User: The target is a DUF559 domain-containing protein.

Target sequence: MFDVWTRAELRATGMTSRAIRASLDSGQLVRARKGHYVRGDAPEALRKAAHVGGRLGCLSLLSECGVFVADSTRLHVHMERGDSRMRPIVGGGALGPAAQRRDLVLHWHALTEPPTSGAVDIVDALSHAIRCQEARFAVATLDSAIHLGILAVDQLDQVFGAVPARFRAIRPFIDSRAEAGTETLVRLPLRRWGCDVDLQVSIDGVRRVDLLVNGWLIIECDSKQFHSDWNQQRIDYQRDRALAALGFTVLRLTAEDILYRFEDVASALRGLIFANRRG

Starting minibinder sequence: MSIKRRYTPEELIAYFLYPPYPGDRVYLIRKDGSGEPEEYTYSESERLVWLNDDFDLDAYEIIVEKQR

Structure prediction before any mutation:
């Protein structure tokens, strides 16, 4: 998936110069930069990282793996001493003015594992993600990676061994039961406030819910686009009514509100949890 | 009313796990007594100080002021 070949590597597989040309003409290979090739179906981020002169890493690699990251709008590229001359994401010249760099994040930290492809190892990508994201997003990224099986739980020691010691403070807050990054973002303040927060709870006769808070408040973190399908909405209404009959309160939150309007989300949560407390 | 509390660097990182109330502040005071106390908003402190590898947090006493 993340293979980048030099011309020499392609020729070592038995490809002639003519065969390489034919693969370029057909689109089976794409030239990322002179002498460097990717599959035609490779992620655009991989081609761009190779064009810049480095390896796909950090948030960009994690995003390509489906792992939650706070921001995927900039391209994260790992560079080492001895790498080729750096280039902007677009264009052929040397990487120059700050304006050409605004969509590019370069990482120079030593890798714990030599790259075996055009991407860094996942442990290195996660270690870099801890260093370049706000702490709550770093926890959400780690939860996501473990949930997806991208990182095994026993690899956490390796990840935290590759970052400065101050970052280890986030480790106790990781909960591998979280399925989505938005669930983690909601969970963290609730547990800080002293709430019991259970994840992925099966409610007999109804459904599995994302978060159950203090045994009575259900929070659904909707990460899917809203359907305009009325039939699906009717099913959700029926399920919410069944939960209410069992004594639960349901709060549905959109991913957009959790990510971009979390102060409003926090206010709603405070209102529900502390309703009988007055300042 | 606000409450000020001393934080270790590790406690400061754990503090960032939660969205702050508006008006929360971080004060950095050099342990060697040099210079003026430096005052940061929550977002300034995370981006410019704690995420900045070139900033030596161990040279500072860290005070967090929470609005409450």

Expert: All structures and binding outcomes here are computed, not measured.

User: Is the binder's double substitution I13->V and Y18->F harmful or helpful?

Expert: Neither, according to the predictions, so the starting design remains the baseline. In helix 1, V13 keeps the contact I13 makes with target A169 and adds I170. In the following loop, F18 lies against target P189 and R192, as tyrosine does, and also reaches W193. Both substitutions are conservative, which may explain the tolerance.

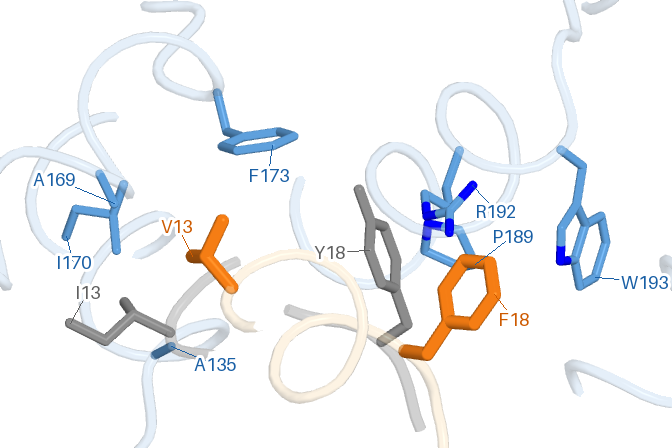
I13->V and Y18->F near target A169, I170, P189, R192 and W193, with old side chains gray, new ones orange and target residues blue. Throughout, dashed lines are the polar contacts of just the one model drawn; the text goes by what most predictions agree on, which may be fewer bonds.

User: Is binding to the target enhanced by the L17->H variant?

Expert: No, predicted binding is diminished. L17, in helix 1, nestles against target A135, R136 and F173. The histidine variant cannot be placed reliably, so its contacts are unknown, but a polar ring plausibly suits this spot less than a hydrophobic leucine.

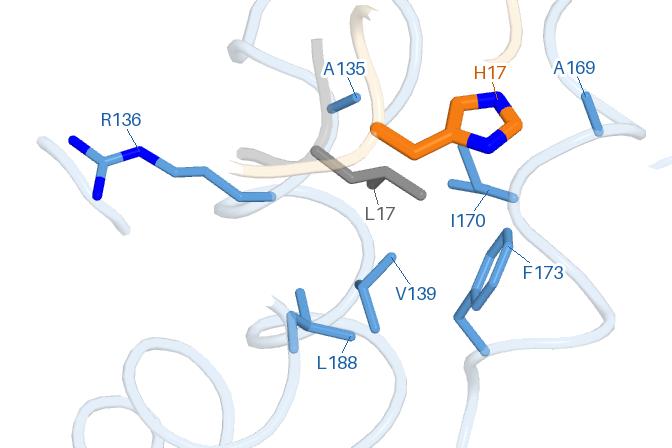
L17->H with target A135, R136 and F173.

User: Does the E46->K variant bind more tightly than the baseline does?

Expert: No, it is predicted to bind less tightly. E46, in helix 2, hydrogen-bonds to the backbone of target A135 and touches target E134 despite their shared negative charge. Lysine might seem a natural partner for E134, but the variant yields no dependable structure to show why it fares worse.

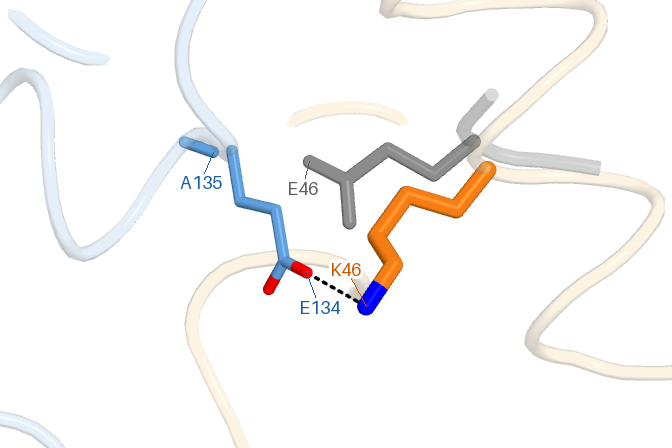
E46->K beside target E134 and A135.

User: Does the P19->E variant enhance binding?

Expert: No, computed binding is essentially unaltered, and P19 stays. Both loop residues rest on target F262, and glutamate adds a salt bridge to target R136. Elsewhere, binder V49 takes over from W50 in hydrogen-bonding to target R166, while W50 engages target I130. These contacts do not explain the lack of a gain.

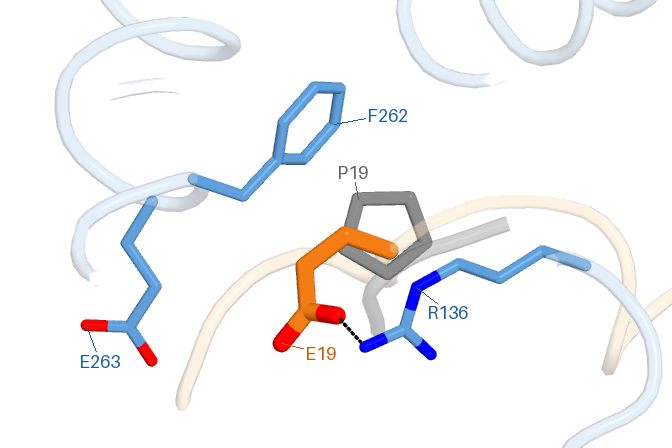
P19->E with target R136, F262 and E263.

User: Which direction does affinity move with Y21->F?

Expert: Predicted affinity stays about where it is. Removing the hydroxyl costs this loop residue its hydrogen bond and most of its contact with target R270, and binder P22 leaves target E263. Those interactions seem to contribute little.

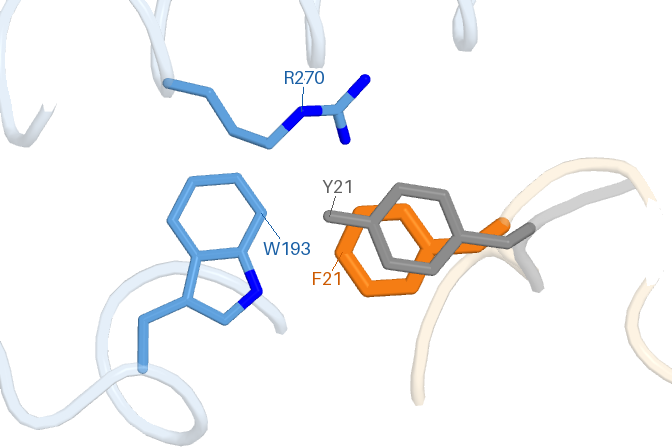
Y21->F near target W193 and R270.

User: Predict the consequence of A14->R for target engagement.

Expert: Probably stronger engagement, and R14 enters the baseline. From helix 1, alanine only grazes target F173, whereas the longer arginine lies against it. Binder L17 also gains target I170, and W50 hydrogen-bonds to the target backbone at I130 and Q133, though P22 loses target E263. The benefit may come from fuller packing, since R14 forms no salt bridge.

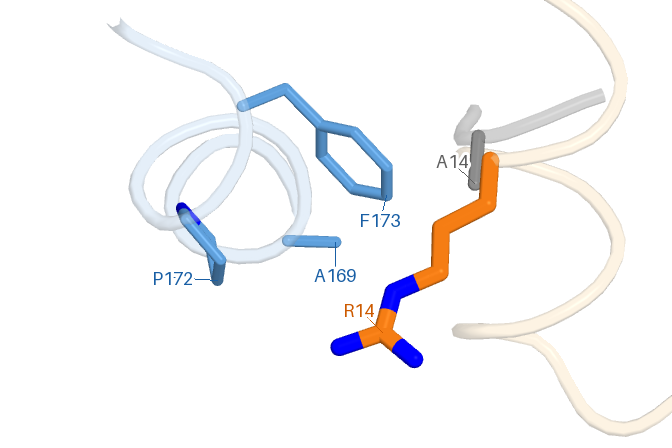
A14->R with target A169, P172 and F173.

User: Is E46->L harmful or helpful?

Expert: Harmful, the predictions suggest. Leucine still touches target E134 and removes the charge repulsion, but its side chain cannot hydrogen-bond to the backbone of target A135. That loss, leucine's branched shape, or both could be responsible.

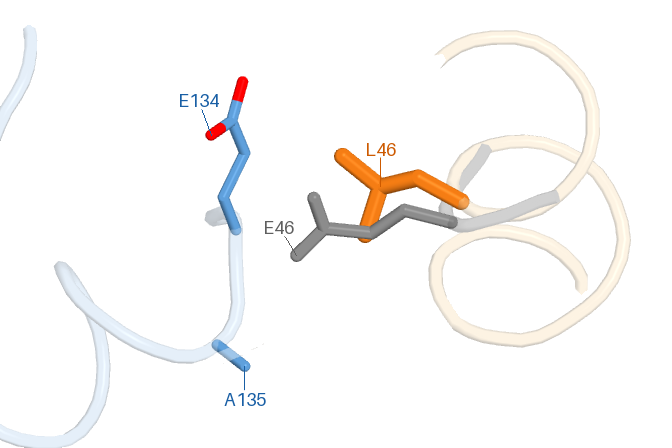
E46->L beside target E134 and A135.

User: Is binding enhanced by the variant combining E46->Y and W50->R?

Expert: No, modelled binding is greatly diminished. In the baseline, W50 of helix 2 contacts target I130, E134, A135, F167 and I170, and both it and E46 hydrogen-bond to the target backbone. No trustworthy arrangement emerges for the variant. Putting a charge into tryptophan's largely hydrophobic site could be costly, but this pair cannot separate the two effects.

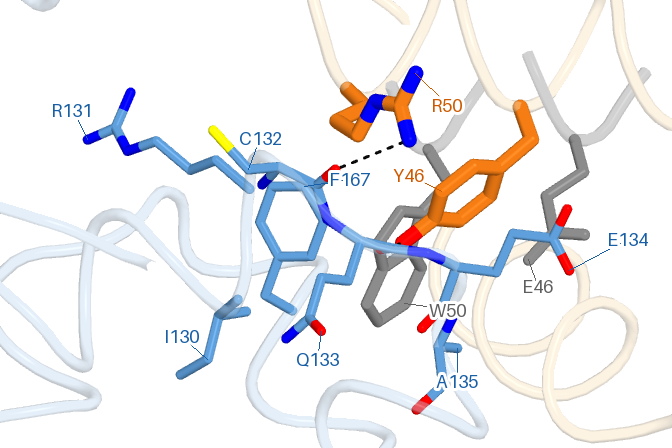
E46->Y and W50->R with target I130, Q133, E134, A135 and F167.

User: Does the E46->M variant bind more tightly than the baseline does?

Expert: No, it is expected to bind about as tightly, so E46 stays. Like leucine, methionine touches target E134 without the hydrogen bond to A135. That bond therefore looks dispensable, and a flexible, unbranched chain may fit here better than leucine does.

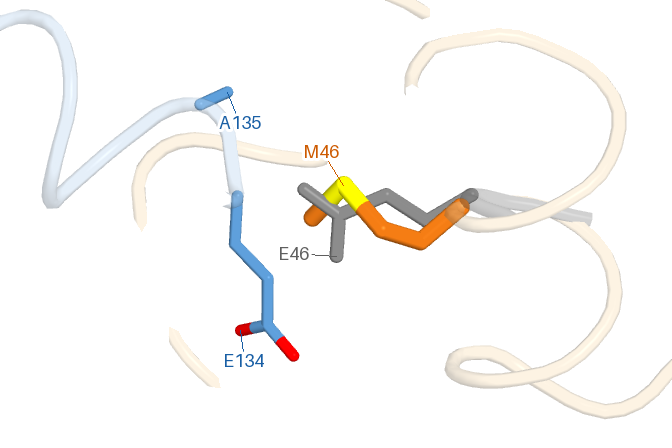
E46->M beside target E134 and A135.

User: Does the L51->A variant enhance binding?

Expert: No, it reduces predicted binding. L51, in helix 2, sits against target C132 and Q133, while alanine merely brushes target R131. A methyl group is probably too small to cover this patch.

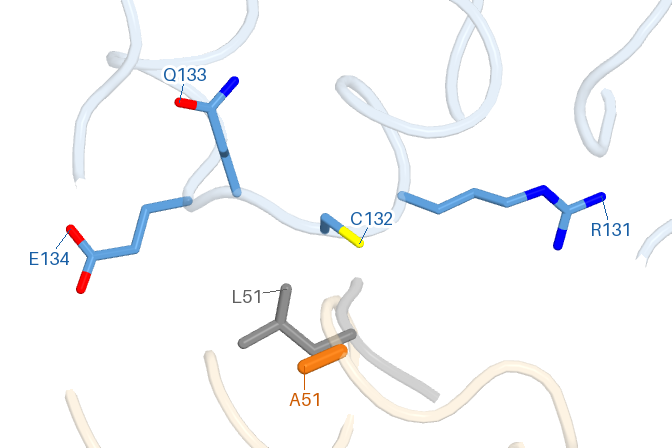
L51->A with target R131, C132 and Q133.

User: Which direction does affinity move with Y15->E and W50->I together?

Expert: Upward in the predictions, and both join the baseline. Y15, in helix 1, has no consistent contact with the target, whereas E15 forms a salt bridge with target R192. I50 gives up tryptophan's hydrogen bonds to target I130 and Q133 but fits against R131, A135 and F167. Binder P9 and E10 also settle onto target R166. Neither substitution can be credited alone.

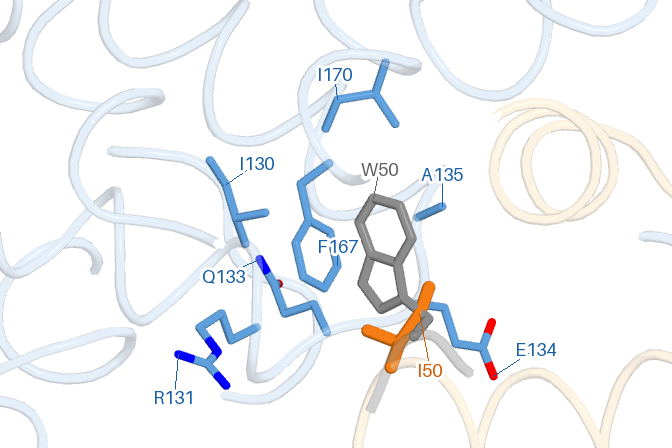
W50->I with target I130, R131, A135 and F167.

User: Predict the consequence of E46->R for target engagement.

Expert: Probably much weaker engagement. Arginine touches target E134 without forming a salt bridge, and the hydrogen bond from position 46 to target A135 disappears. Binder F16 gains backbone hydrogen bonds with target A135 and R136, but Y21 loses target R270 and L51 loses target Q133. Taken with the lysine result, this suggests that a long, positive side chain fits poorly here.

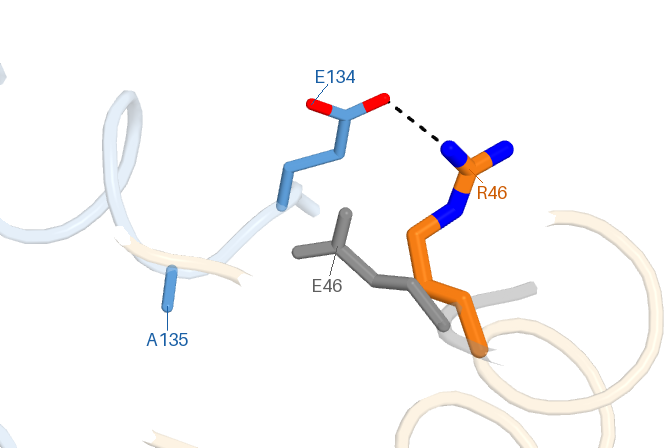
E46->R beside target E134 and A135.

User: Is Y18->D harmful or helpful?

Expert: It is predicted to be helpful, and D18 is carried forward. In the baseline, Y18 leans on target L188 and R192. Aspartate contacts target P189 and R192, forms a salt bridge with R192 and hydrogen-bonds to W193. Binder R14 and L17 also engage R192, and the P19 backbone hydrogen-bonds to target R270. A short acid seems to complement the arginine while letting neighboring residues settle in.

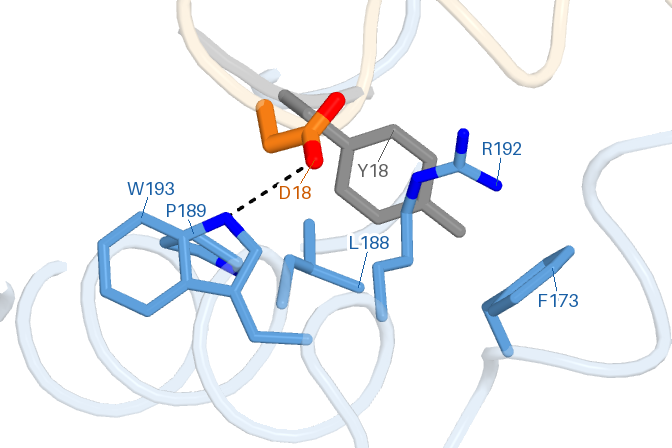
Y18->D with target L188, P189, R192 and W193.

User: Is binding enhanced by the D18->W variant?

Expert: No, computed binding is diminished. Tryptophan covers target F173, P189 and R192 but forfeits aspartate's salt bridge and hydrogen bond. Binder R14 and E15 lose their polar links to R192 too, and the positive binder K66 ends up near it. Added bulk apparently cannot replace that network.

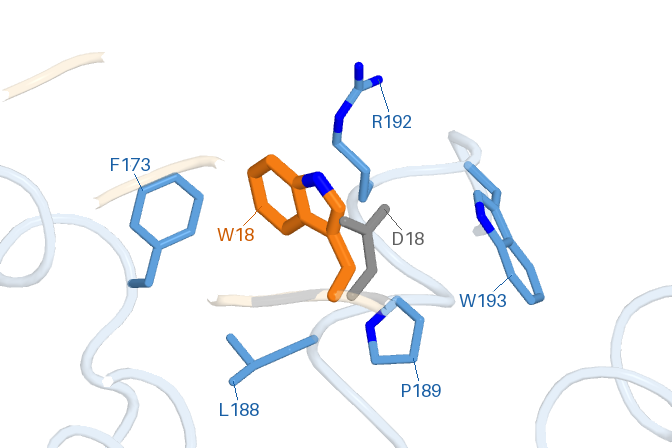
D18->W with target F173, P189, R192 and W193.

User: Does the I50->R variant bind more tightly than the baseline does?

Expert: No, far less tightly in the predictions. In this baseline, I50 rests against target R166 and F167, its backbone hydrogen-bonded to R166. Arginine keeps F167 and bonds instead to the target backbone at R131 and Q133, while binder E10, I13 and L17 lose contact with target R166, F167 and R136, respectively. A positive charge near target R131 and R166 may be unfavorable, and it appears to unsettle helix 1 as well.

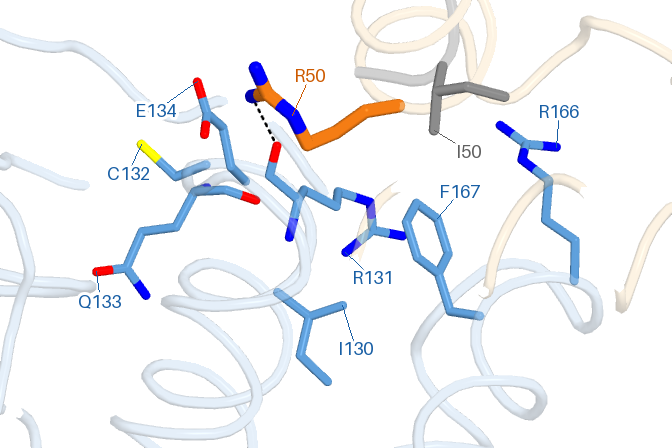
I50->R with target R131, Q133, R166 and F167.

User: Which design is best overall?

Expert: The one carrying A14->R, Y15->E, Y18->D and W50->I, which is predicted to bind far better than the start, with a confidently modelled interface.

Its sequence: MSIKRRYTPEELIREFLDPPYPGDRVYLIRKDGSGEPEEYTYSESERLVILNDDFDLDAYEIIVEKQR

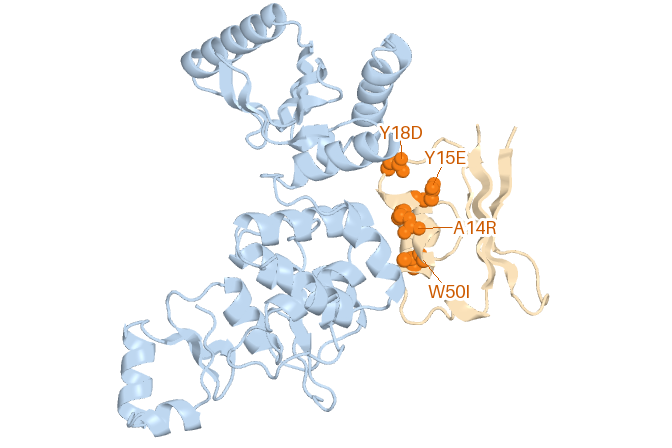
The final complex, with the target pale blue, the binder pale orange and the side chains that differ from the start as orange spheres.

User: What does this target want from a binder?

Expert: The predictions favor hydrophobic packing flanked by acids that meet the target's arginines. In helix 1, that means an aliphatic residue at 13 against target A169, leucine at 17 against target A135, R136 and F173, and a long side chain such as R14 reaching F173. Around target R192, they favor aspartate over tyrosine or tryptophan at binder position 18. Binder E15 also pairs with R192, though its separate contribution is unknown. Loop positions 19 and 21 appear more tolerant.

In helix 2, they favor substantial hydrophobic residues, I50 and L51, against target F167 and its surroundings, with glutamate or methionine at 46. Just beyond, binder D53 forms a modelled salt bridge with target R131, although no variant tests it. They disfavor histidine at 17, leucine or lysine at 46, alanine at 51 and, most strongly, arginine at 46 or 50.